Biochemist: The target is a nitroreductase-family, deazaflavin-dependent oxidoreductase from the Terrabacteria group, possibly a single domain: MPARTVMRMISGTHELWYRLSGGRIGGRLGHLPILLLTTTGRRSGRRLTTPLVYLPDGENLVIIASNGGSDRHPEWWLNLRSQPAAEVQIGPDTRAVVAHKAEGDERERLWRAVVELYHGYDEYRRMTSREIPVVVLTPKN

The starting nanobody, numbered sequentially like the target, is: QVQLVESGGGLVQAEGSLRLSCLVSGDIDVLLDMGWYRQAPGKQREFVARIDFFDRTFYADSVRGRFTISKDNSKKTLYLQMGSLQPEDTAVYYCRLISNGDYWGQGTQVTVSS

Structure prediction before any mutation:
Amino acid sequence: MPARTVMRMISGTHELWYRLSGGRIGGRLGHLPILLLTTTGRRSGRRLTTPLVYLPDGENLVIIASNGGSDRHPEWWLNLRSQPAAEVQIGPDTRAVVAHKAEGDERERLWRAVVELYHGYDEYRRMTSREIPVVVLTPKN
Amino acid sequence: QVQLVESGGGLVQAEGSLRLSCLVSGDIDVLLDMGWYRQAPGKQREFVARIDFFDRTFYADSVRGRFTISKDNSKKTLYLQMGSLQPEDTAVYYCRLISNGDYWGQGTQVTVSS
């Protein structure tokens, strides 16, 4: 099987185990905390769920649209640009959120914080010419 | 202290195959972002392949379709399966781990003869 097919199967397995275990399985990768983000597909309207590293920032959650350093934006970010309302699961808890892209001083502060969490984000930045979005998820009442 | 030790290099004829290994030792629970880089004589170190913490793989265009990267968290080992080797693949190959730090191995020589 091609490497891309195997990679997709592993990612789908991560989501399944996360959901079934309430985050006990797949809620961390080493020191990196993981959430499940569910967005609404911008073309299909169907739900897309993606496991992502996150950084807590007060009541907010920060996620990075690095796509592993690819020149292409991840689909979940394109979906959030179209429909910023989304759902996250952290451990057993699911909550509604609204996304915004961090800019200026907010982006600078959050970028430094995520690089401190995982130095690989700086490597991803060097791999692409696109500005990697820093996305803030705010609780929706 | 984290250490990376490459092995599996050597001399091989063109069109041959080699499998490189990189053993990670020290206080590391999970192999997060890992990769292979190479440096040929007189050239700058260049990217070859990497595997991220969600097991997505990325390859330099020059090796796509010929090389396969994989990792085994239980053995703390990164692999590079190199097939259809050409003289242009001759280089010192370096393992890299990015986790809570950025770590490099000492390298292993791969020499492909025509």

Where does it sit?

Structural biologist: Its CDRs cover a hydrophobic patch around target Leu29, Ile34 and Pro51, and a largely helical stretch from target Tyr118 to Met127. Structures and outcomes alike are computed, with nothing measured in a lab.

Biochemist: What happens with proline in place of Phe53 and tyrosine in place of Phe54, in CDR2?

Structural biologist: A large predicted loss, with no reliable placement. In the incumbent, our best design so far, Phe53 meets target Leu29, Leu32, Val53 and Tyr118, while Phe54 nestles among target His14, Leu29, Ile34, Pro51 and Leu52. A hydroxyl may suit those greasy surroundings poorly, but either mutation could be responsible.

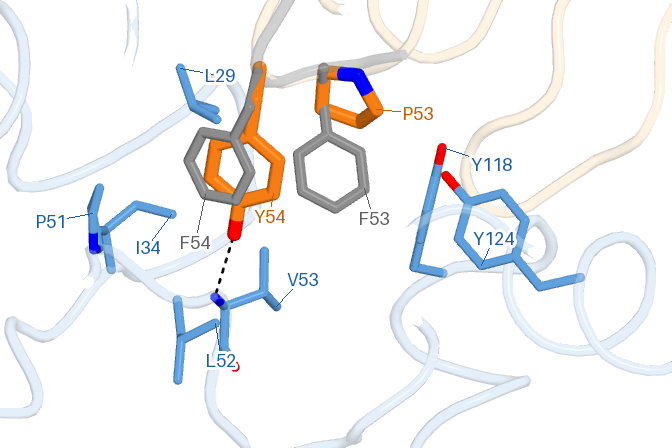
Pro53 and Tyr54 near target Leu29, Ile34 and Tyr118, with old side chains gray, new ones orange and target residues blue. The close-ups each come from a single predicted structure, whose polar contacts are dashed; the text goes by what most predictions agree on, which may be fewer bonds.

Biochemist: Tryptophan in place of Val30 and threonine in place of Asp33, in CDR1?

Structural biologist: The modelled interface deteriorates. Trp30 touches target Gly30, as valine does. Asp33 hydrogen-bonds to target Tyr118 and Tyr124, whereas threonine keeps only the Tyr118 bond. New backbone bonds from CDR3 to target His119 apparently don't compensate.

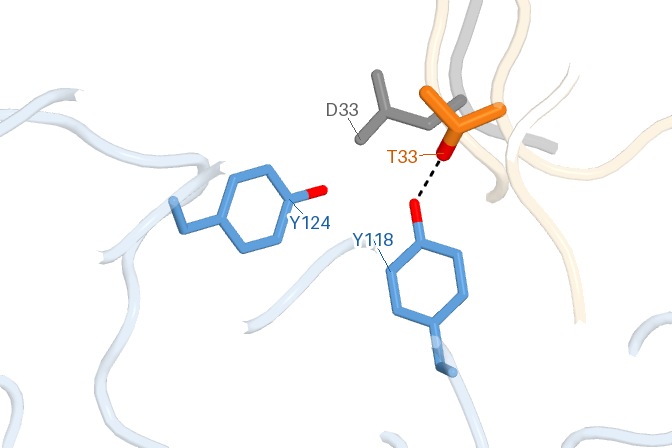
Threonine replacing Asp33, beside target Tyr118 and Tyr124.

Biochemist: Glycine in place of Phe54, with leucine in place of Ser99 in CDR3?

Structural biologist: The predicted effect is strongly negative, and no trustworthy complex emerges. Ser99 only grazes the target, so I suspect the removal of Phe54's ring from its hydrophobic niche.

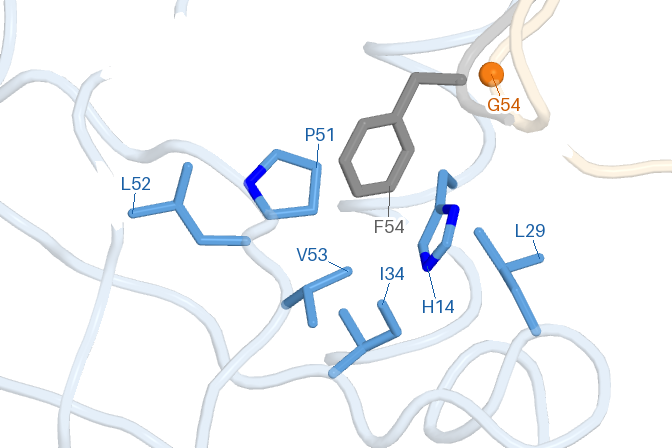
Glycine replacing Phe54, overlaid on the earlier pose, among target His14, Leu29, Ile34 and Pro51.

Biochemist: Isoleucine in place of Arg56 in CDR2, and serine in place of Asn100 in CDR3?

Structural biologist: The modelled interface deteriorates sharply, leaving the position uncertain. Arg56 lies against target Met7 and hydrogen-bonds to target Asn67, a bond isoleucine's side chain cannot make. Asn100 has only marginal contacts.

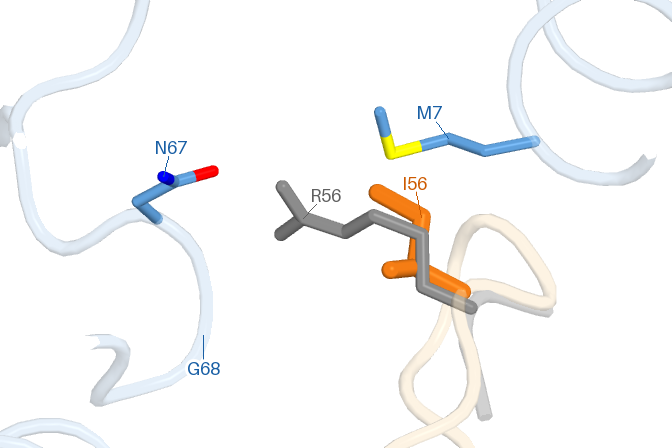
Isoleucine replacing Arg56, near target Met7 and Asn67.

Biochemist: Tryptophan in place of the nanobody's Leu32, and arginine in place of Ile98?

Structural biologist: A large predicted loss, without a dependable arrangement. Our Leu32 fits against target Leu29, Leu32 and Tyr118, while Ile98 in CDR3 rests along target Tyr118 to Gly120 and Glu123. Either larger side chain might crowd the interface.

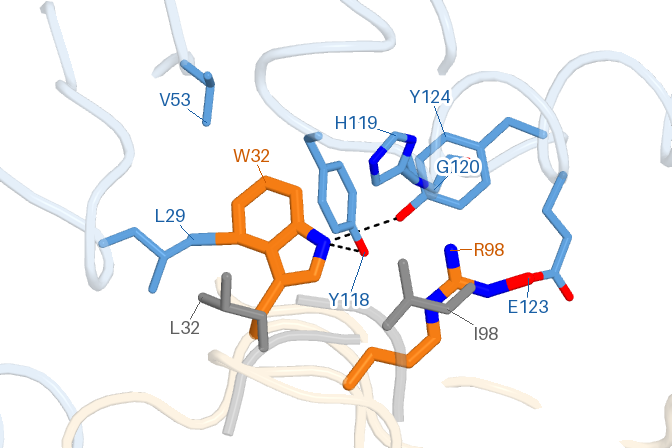
Trp32 and Arg98 with target Leu29, Tyr118 and Glu123.

Biochemist: Valine in place of both Phe54 and Asp55?

Structural biologist: Strongly negative in the prediction, which cannot settle on a docking. Valine is hydrophobic but probably too short to fill Phe54's space. Asp55's contact with target Ile10 may also matter.

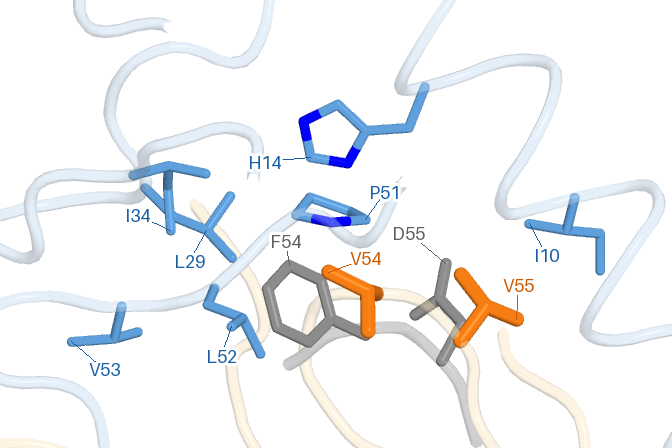
Val54 and Val55 near target Ile10, Leu29 and Ile34.

Biochemist: Serine in place of Arg56 and tyrosine in place of Phe58, both in CDR2?

Structural biologist: The predicted loss is large, and the fit unresolved. Serine probably cannot span arginine's distance to target Asn67, and tyrosine adds a hydroxyl to the ring that meets target Gly68.

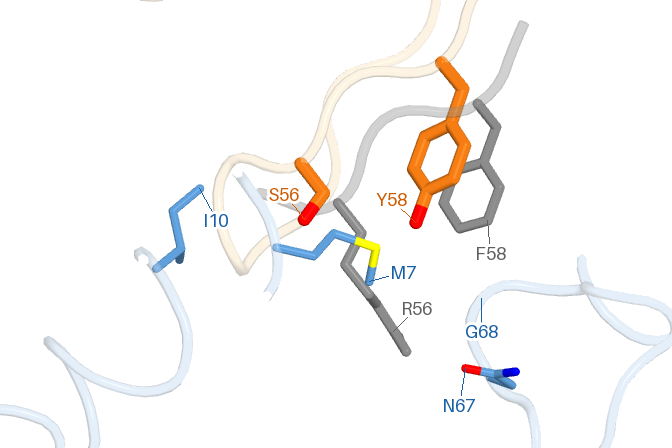
Ser56 and Tyr58 near target Met7, Asn67 and Gly68.

Biochemist: Proline in place of Phe53, with leucine in place of Ile98?

Structural biologist: A predicted gain, and this mutant becomes the incumbent. Pro53 makes much lighter contact than phenylalanine, while Leu98 stays against target Gly120 and Glu123. Asp33 loses its bond to target Tyr118, but Val30 reaches target Leu29, Phe54 adds target Val53, and Ser99 forms a backbone hydrogen bond with target His119. Perhaps the loops settle better, though neither mutation is isolated. Proline's acceptability here casts suspicion on Tyr54 in the first mutant.

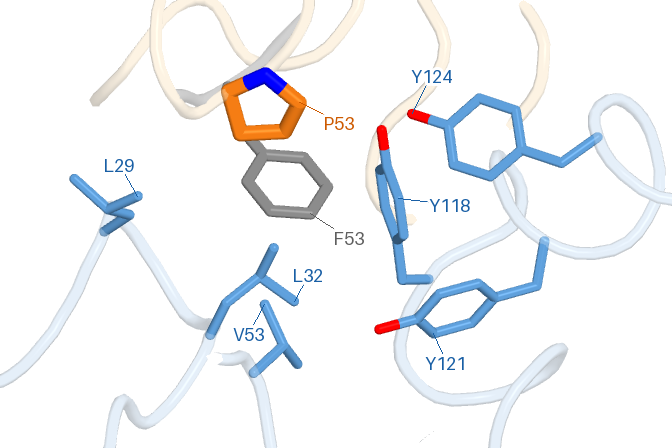
Proline replacing Phe53, near target Leu29, Tyr118 and Tyr124.

Biochemist: From that incumbent, valine in place of Pro53 and leucine in place of Thr57?

Structural biologist: The predicted effect is negative. Val53 engages target Leu32 and Tyr118, and Leu57 brushes target Ala3. But the nanobody shifts, and CDR1 loses packing against target Leu29, Tyr118 and Tyr124, which may outweigh the additions.

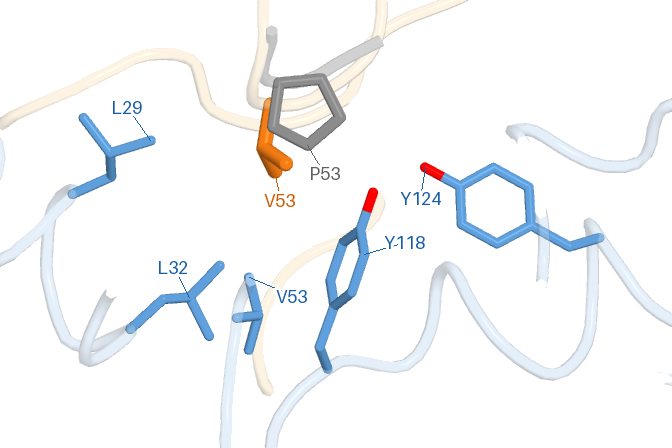
Valine replacing Pro53, beside target Leu32 and Tyr118.

Biochemist: Glutamate in place of Asp33, and serine in place of Arg56?

Structural biologist: That gives a predicted loss. Glu33 keeps the hydrogen bond to target Tyr124 and adds contact with target Tyr118. Ser56 touches target Met7 but gives up the bond to target Asn67, a plausible cost.

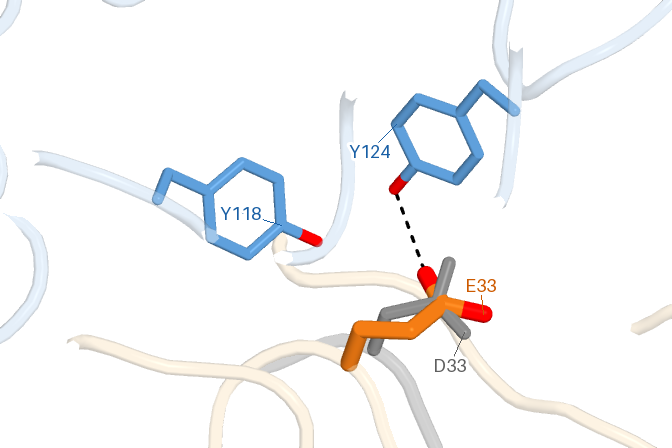
Glutamate replacing Asp33, with target Tyr118 and Tyr124.

Biochemist: Glutamate in place of Asp29 in CDR1, and asparagine in place of Pro53?

Structural biologist: The modelled interface deteriorates. Either acid merely skims target Gly30. Asn53 gains a hydrogen bond to target Tyr118, but Phe54 loses target Val53. Proline's rigidity may hold its neighbor in position better.

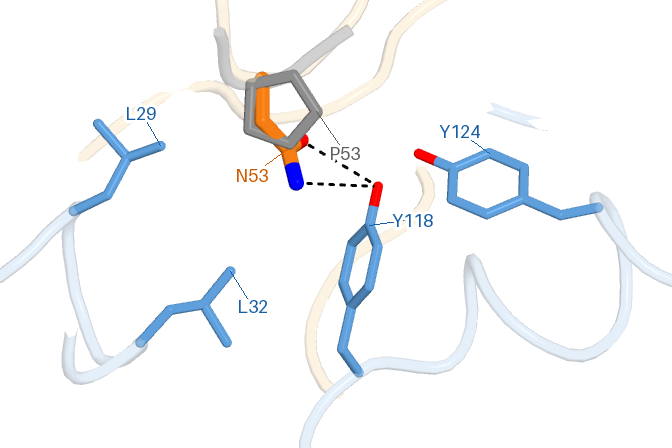
Asparagine replacing Pro53, near target Leu29 and Tyr118.

Biochemist: Serine in place of Arg56, with glycine in place of Ser99?

Structural biologist: The predicted effect is heavily negative. Ser56 has no stable contact, and CDR1 loses packing against target Leu29 and Tyr118. Gly99 preserves the backbone bond to target His119, as that needs no side chain, though glycine could loosen the loop.

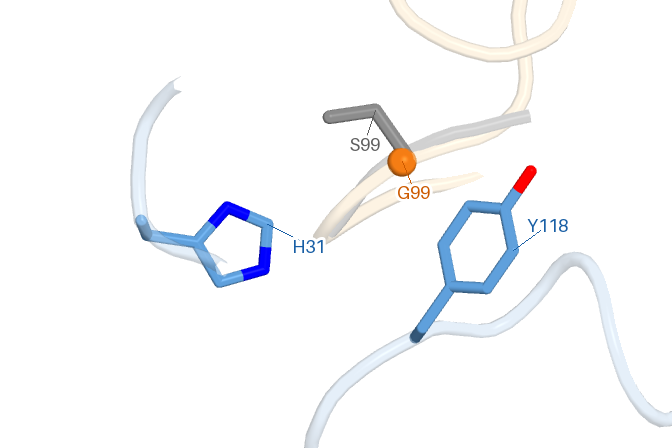
Glycine replacing Ser99, near target His31 and Tyr118.

Biochemist: Proline in place of Asp55, and phenylalanine in place of Gly101 in CDR3?

Structural biologist: A large predicted loss, with no convincing placement. The original residues only graze target Ile10 and His119 respectively, so contacts don't explain it. Both mutations could strain loop backbones.

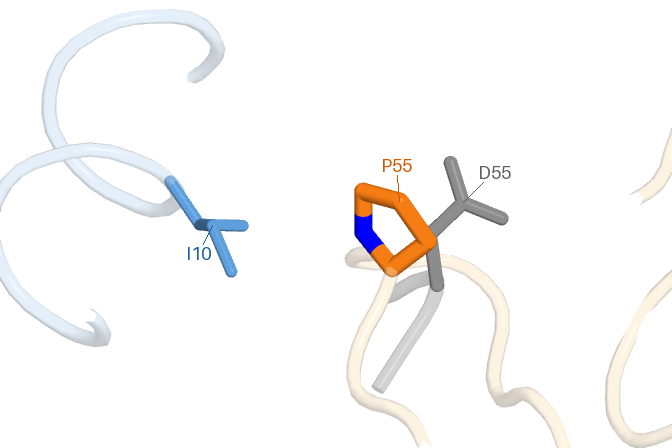
Proline replacing Asp55, near target Ile10.

Biochemist: Threonine in place of Phe58, and methionine in place of Leu98?

Structural biologist: The modelled interface deteriorates severely. Thr58 trades target Gly68 for Met127, while Met98 keeps leucine's partners. Asp33 switches its hydrogen bond from target Tyr124 to Tyr118, framework Tyr37 bonds to target Glu123, and Val30 and our Leu32 lose some packing. These exchanges don't readily explain so large a drop.

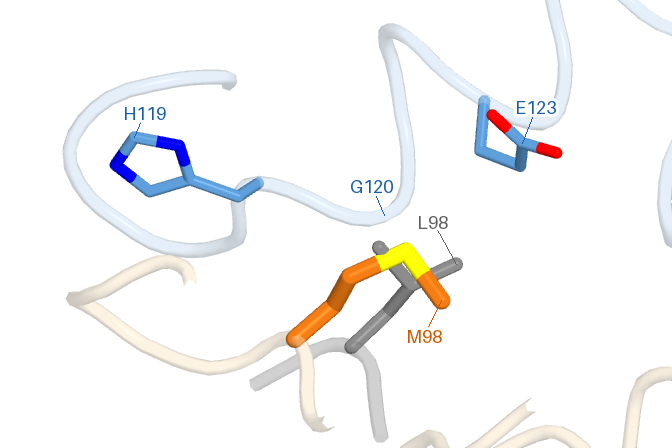
Methionine replacing Leu98, beside target Gly120 and Glu123.

Biochemist: Isoleucine in place of Asp52 and leucine in place of Phe58, in CDR2?

Structural biologist: The predicted effect is positive, giving a new incumbent. Asp52 hardly reaches target Tyr124, whereas Ile52 sits against it. Leu58 only brushes target Gly68 and Met127. The changes elsewhere match the previous mutant's, so they alone can't explain the gain. Replacing a charge with a hydrophobic group beside that tyrosine plausibly helps, though Leu58 may contribute.

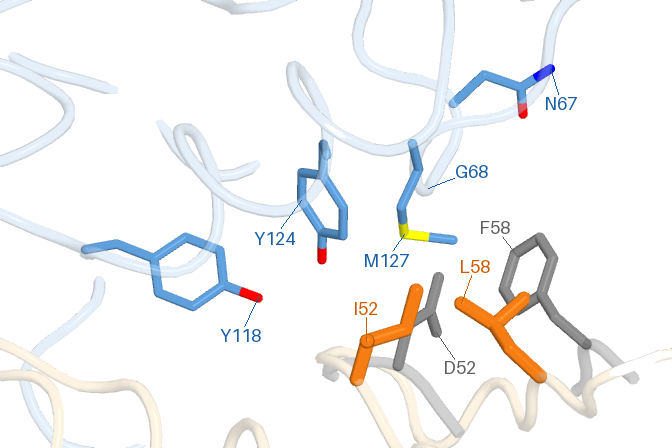
Ile52 and Leu58 with target Gly68, Tyr124 and Met127.

Biochemist: Which design is best overall?

Structural biologist: That one, carrying Ile52, Pro53, Leu58 and Leu98. Its modelled interface is confident and far better than the start's: QVQLVESGGGLVQAEGSLRLSCLVSGDIDVLLDMGWYRQAPGKQREFVARIIPFDRTLYADSVRGRFTISKDNSKKTLYLQMGSLQPEDTAVYYCRLLSNGDYWGQGTQVTVSS

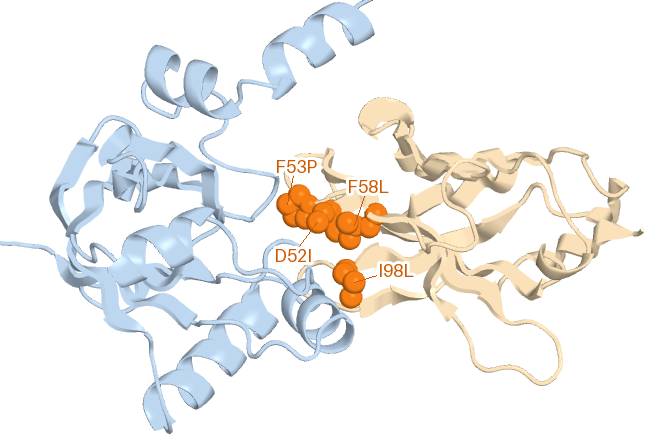
The final complex, target pale blue and nanobody pale orange, with side chains differing from the start as orange spheres.

Biochemist: So what does this target want?

Structural biologist: The predictions favor phenylalanine at nanobody position 54 in the hydrophobic niche, with our Leu32 against target Leu29 and Leu32. Around target Tyr118 and Tyr124, they favor compact Pro53, hydrophobic Ile52 and hydrogen-bonding Asp33. Target Glu123 takes a salt bridge from Arg96, a hydrogen bond from Tyr37 and packing from Arg50 and Leu98, while the backbone of Ser99 and Asn100 holds target His119.

They argue against shrinking Phe54 or adding a hydroxyl to it, and against extra bulk at nanobody positions 32 and 98. Every mutant replacing Arg56 also fares worse, although it has no clear contact in the final model. Since all mutations come in pairs, each single-position preference remains an inference.